Mutating an antibody Fv against a DUF2493 domain-containing protein

The starting design is an antibody Fv that sits across a helix of a DUF2493 domain-containing protein, reaching the loop before it and a strand near the C-terminus. Every structure and binding outcome here comes from prediction, not measurement.

Target: MKVGIVGGDSSYINIVDEILDKLIKDSGVYLFTMFSAGIKGSIHTEPSLAQQYSALRGIPCVRKEYTSLDKLIQGICKEVDYLIILNDKSQPIKRLFMSYKQTGKHGSIIEI

Starting design: VH: DVQLQESGPSLVKPSQTLSLTCSVTGDSIENMFLSWIRKFPGNRLEYMGYVSVDGTTNYNPSLKSRISITRDTSKNQYYLDLNSVTTEDTATYYCANAILRYWGQGTLVTVSA VL: DIVLTQSPATLSVTPGNSVSLSCRASQSINNLLHWYQQKSHESPRLLIKAASTLLSGIPSRFSGSGSGTDFTLSINSVETEDFGMYFCQQNYTRLYTFGGGTKLEIK

Numbering is sequential along each chain. Antibody residues are marked heavy or light; unmarked residues are the target's. On the helix, light R94 forms salt bridges with E18 and D21, heavy D54 pairs with K22, and heavy F33 lies against I15 and E18. Heavy I99 covers S11 and Y12 in the loop, while heavy N31 meets the strand at I109 and E111. Each mutant is compared with its parent, the best design so far.

1. There is reason to expect that heavy D27E with light R94L makes binding much weaker. The parent's aspartate pairs with K89, and its arginine with the helix's acidic face. Glutamate keeps its charge, whereas leucine cannot form salt bridges, but the mutant has no reliable pose to show which matters.

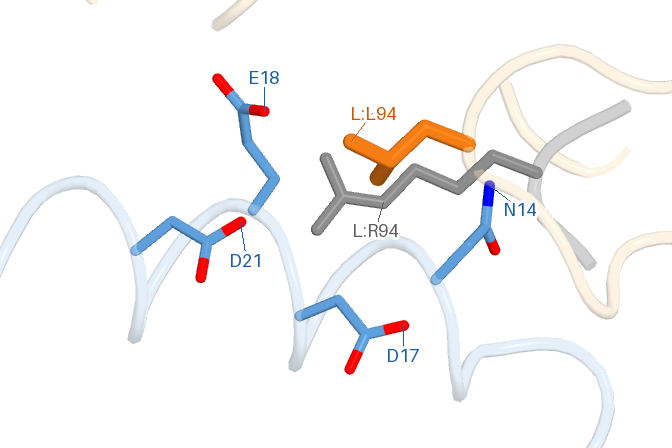
Light R94L near N14, D17, E18 and D21, with the old side chain gray, the new one orange and target residues blue. Here and below, any dashes link polar atoms that lie close in one sampled model; a bond that most other predictions lack is treated as absent in the text.

2. Let's talk about heavy N31R. It is predicted to hurt binding badly in this parent. The asparagine rests on I109 and E111, sharing a backbone hydrogen bond with the latter. The mutant cannot be placed with confidence, so contacts leave the loss unexplained.

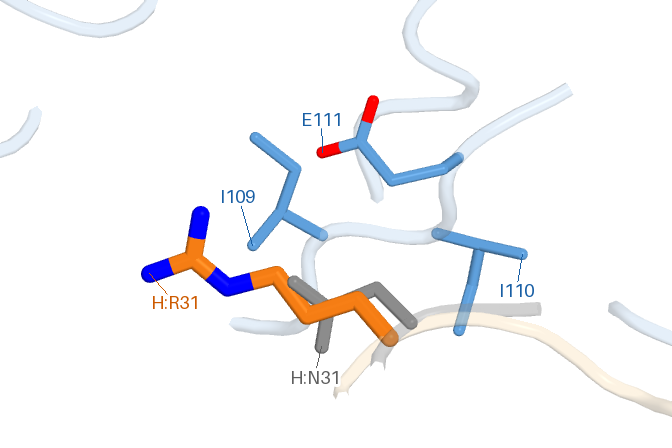
Heavy N31R beside I109, I110 and E111.

3. With light K49H and light R94Q, modelled target engagement is greatly reduced. The histidine still touches D9 but loses the lysine's salt bridge, and the glutamine only grazes the acids that arginine paired with. Losing these charge pairs together probably explains the drop, though their shares cannot be separated.

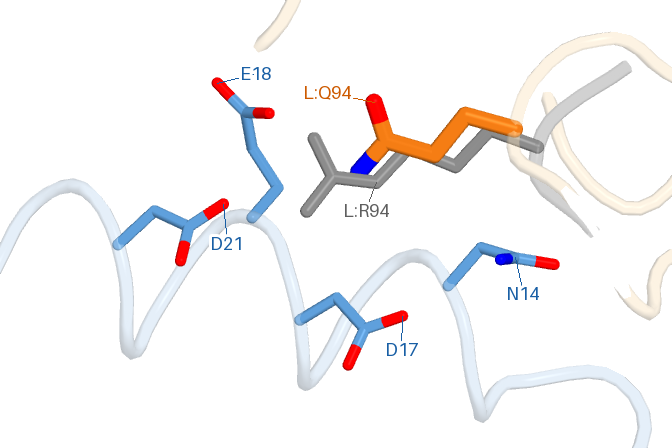
Light R94Q beside N14, D17, E18 and D21.

4. After heavy Y50N, heavy A98V, light R94W and light Y96F, predicted affinity is far lower. In the parent these positions all meet the helix, at N14, I15, E18 and D21. No dependable pose emerges, and no single mutation can be blamed.

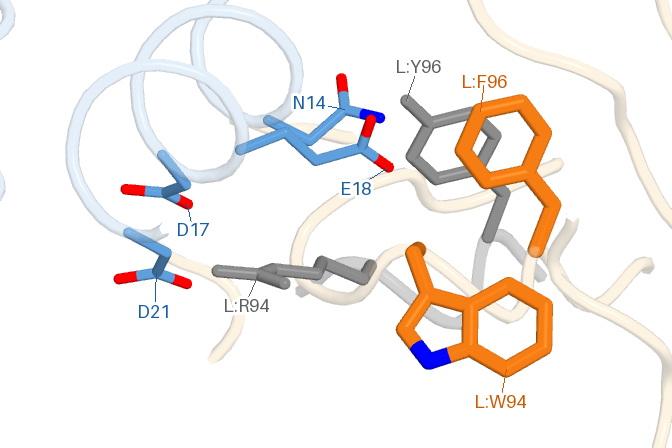
Light R94W and light Y96F near N14, D17, E18 and D21.

5. Heavy S28I can be expected to make binding much weaker. The serine only brushes E111, and the mutant's placement is uncertain. A bulky, branched side chain might disturb heavy CDR1, but the contacts offer no explanation.

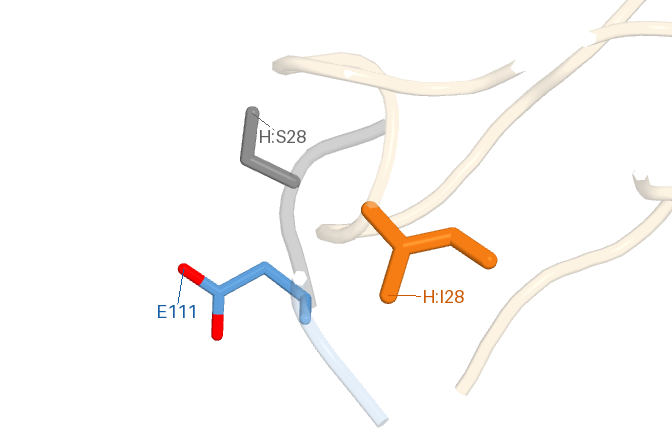
Heavy S28I next to E111.

6. Consider heavy N31K, heavy D54N, heavy Y102R and light Y96H. Together they severely hurt predicted binding. The mutations remove the charge that pairs with K22 and alter residues facing E111, I112 and N14. Without a trustworthy pose, the cause stays open.

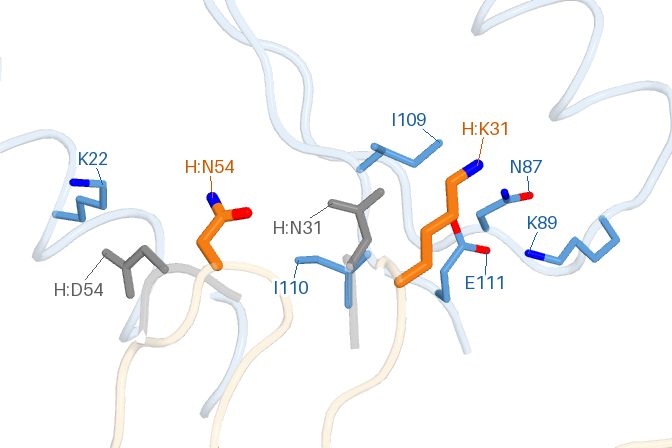
Heavy N31K and heavy D54N, laid onto the parent's pose, near K22, K89, I109 and E111.

7. Heavy M32K with heavy F33Y improves computed target engagement, and this mutant becomes the parent. The lysine lies against E111 as methionine did. Tyrosine keeps the ring's contacts with I15, E18 and I110 and adds a hydrogen bond to E18. Heavy S52 and heavy T56 gain hydrogen bonds to K22, as does the light T93 backbone to N14. These plausibly outweigh packing lost at S11, K22 and L56, though neither mutation is tested alone.

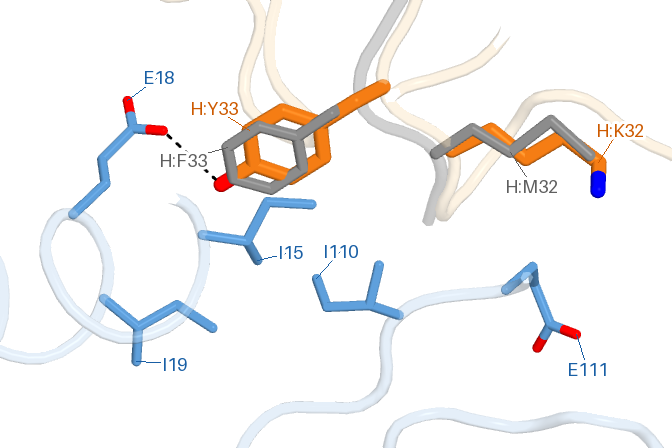
Heavy F33Y and heavy M32K with I15, E18, I110 and E111.

8. After heavy I99N, predicted affinity is higher, and the mutation is kept. Isoleucine simply rests against S11 and Y12; asparagine keeps that fit and hydrogen-bonds to both. Heavy A98 also settles against Y12, and light H34 regains S11. This loop appears to prefer a compact polar partner to a purely hydrophobic one.

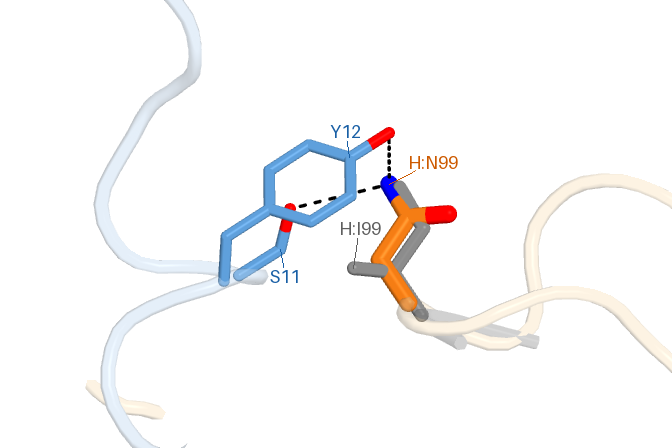
Heavy I99N beside S11 and Y12.

9. We can expect heavy Y33S, heavy A98F, light Y92K and light Y96F to weaken binding greatly. They remove the rings lying on I15, I110 and L56, and put a large one where alanine meets Y12. Lost packing and crowding are both plausible, but there is no reliable pose to check.

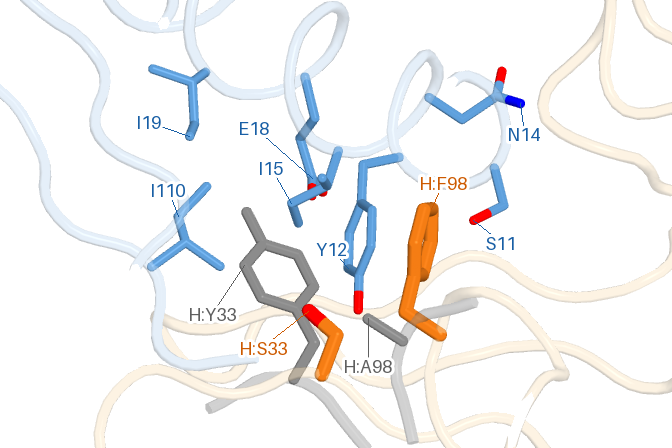
Heavy A98F and heavy Y33S near Y12, I15, E18 and I110.

10. Take heavy N31D with light Y92T. The pair is predicted to hurt binding badly. Threonine keeps the L56 contact and adds a backbone hydrogen bond to R57. Aspartate, however, loses the backbone bond to E111 and brings a negative charge close to it, making it the likelier culprit.

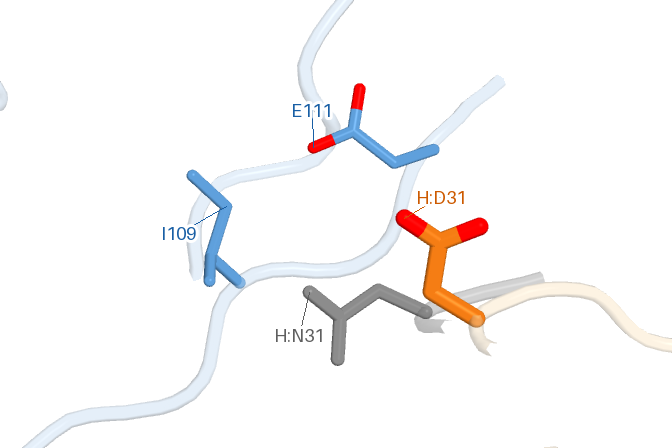
Heavy N31D beside I109 and E111.

11. The modelled effect of heavy D27Y with heavy T56V is sharply reduced engagement. Tyrosine touches K89 but cannot replace the salt bridge, and valine lacks the hydroxyl that bonded to K22. Heavy S52 and heavy D54 lose their polar links to K22 too, so the cost may be spread across both target lysines.

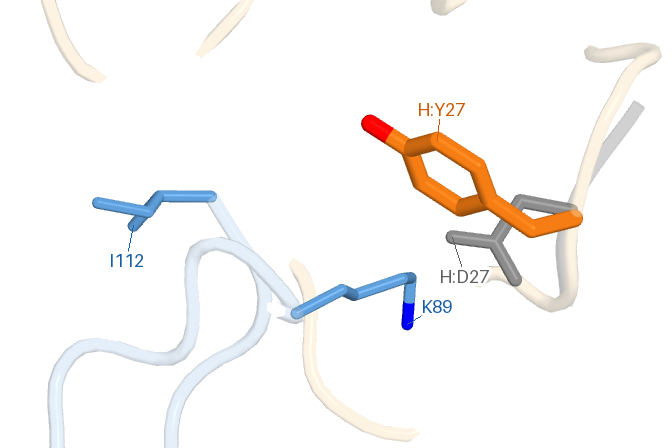
Heavy D27Y near K89 and I112.

12. After light N30S, predicted affinity is about the same, and the parent stays. Asparagine only skims L56 and serine makes no lasting contact, as one might expect at the rim of an interface.

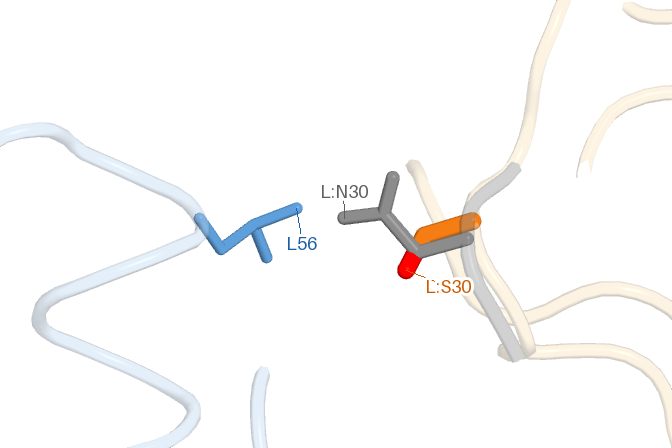
Light N30S near L56.

13. There is reason to expect that heavy N97I with light Y96P makes binding weaker. Isoleucine gives up a faint contact with Y12, while proline grazes N14 as tyrosine did. Nearby, heavy A98 leaves Y12 and heavy N99 shifts its S11 hydrogen bond to the backbone, suggesting an indirect cost through loop shape.

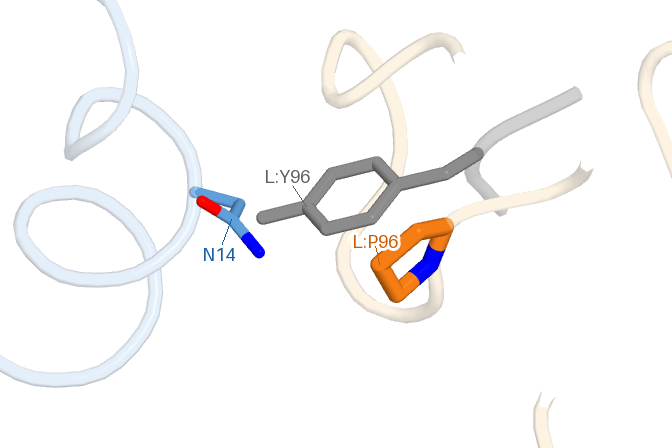
Light Y96P beside N14.

14. Let's turn to heavy N31R, heavy Y50R, heavy V53I and light Y92F. Together they help predicted binding and are carried forward. Heavy R50 replaces a hydrogen bond to E18 with a salt bridge, and heavy N58 bonds to that acid as heavy Y33 lets go. Heavy R31 keeps the backbone bond to E111 and adds packing against I109 and E111. Heavy I53 and light F92 retain I110 and L56, respectively. Since heavy N31R alone fares badly in mutant 2, its effect seems to depend on the surrounding sequence.

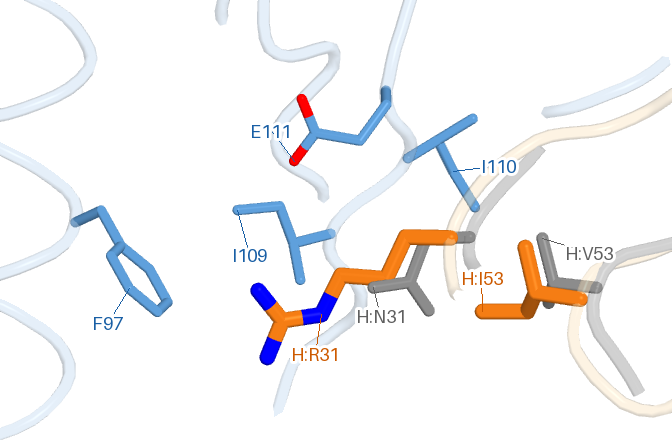
Heavy N31R and heavy V53I with F97, I109, I110 and E111.

15. With heavy N97R, computed engagement falls far below the parent's. Asparagine brushes Y12, whereas arginine finds no stable partner. Heavy A98 loses Y12 and heavy D27 loses K89, although heavy R31 gains a salt bridge to E111. As in mutant 13, replacing this asparagine may unsettle heavy CDR3.

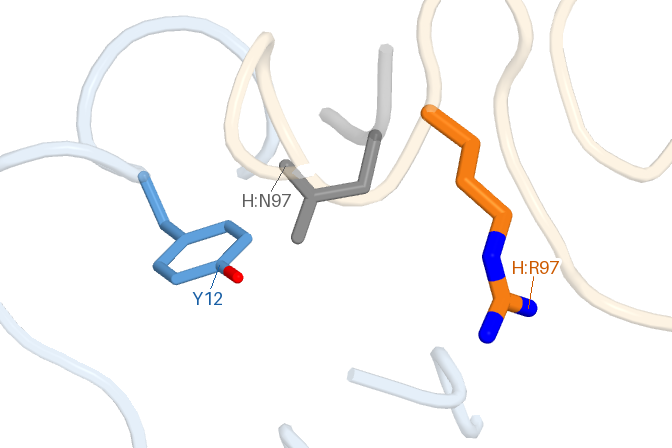
Heavy N97R near Y12.

16. After heavy D27V, heavy I53V, heavy D54W and light R94N, predicted affinity is roughly unchanged, so the parent is retained. Salt bridges to K89, K22, D17 and D21 disappear, but so does the like-charge approach to E111. Tryptophan lies against I19 and K22, heavy V53 holds I110, and heavy Y33 regains E18. The gains may offset the losses, which suggests that even light R94 is replaceable in some settings.

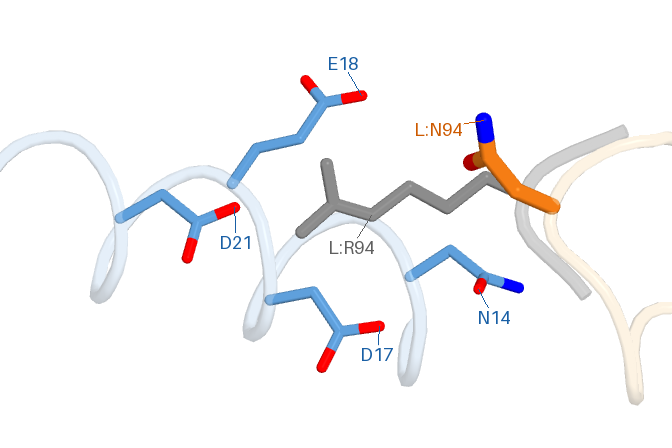
Light R94N beside N14, D17, E18 and D21.

The best design is mutant 14, predicted to bind far better than the start, with a confidently modelled interface. It carries heavy N31R, heavy M32K, heavy F33Y, heavy Y50R, heavy V53I, heavy I99N and light Y92F.

Final design: VH: DVQLQESGPSLVKPSQTLSLTCSVTGDSIERKYLSWIRKFPGNRLEYMGRVSIDGTTNYNPSLKSRISITRDTSKNQYYLDLNSVTTEDTATYYCANANLRYWGQGTLVTVSA VL: DIVLTQSPATLSVTPGNSVSLSCRASQSINNLLHWYQQKSHESPRLLIKAASTLLSGIPSRFSGSGSGTDFTLSINSVETEDFGMYFCQQNFTRLYTFGGGTKLEIK

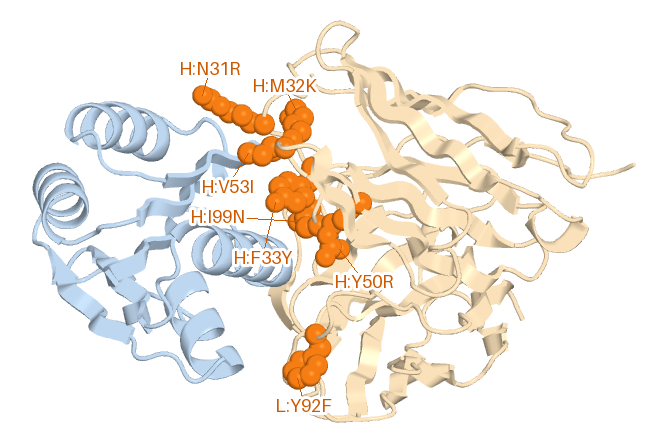
The final complex, with the target pale blue, the antibody pale orange and side chains that differ from the start as orange spheres.

Against this target, the predictions favor polar partners for the loop and the helix's charged face, with hydrophobic packing alongside. The clearest single gain is asparagine at heavy 99, hydrogen-bonding to S11 and Y12. The favored design meets E18 with arginine at heavy 50, D17 and D21 with arginine at light 94, D9 with lysine at light 49, and K22 with aspartate at heavy 54. An aromatic ring at heavy 33 covers I15 and I110, a branched aliphatic residue at heavy 53 joins it on I110, a ring at light 92 covers L56, and the backbone of heavy 31 bonds to E111. Most of these preferences rest on combined mutations.

The predictions argue against an acid at heavy 31, against bulkier replacements for heavy S28 and heavy N97 despite their faint contacts, and, less certainly, against enlarging heavy A98. They also disfavor giving up salt bridges without compensating contacts.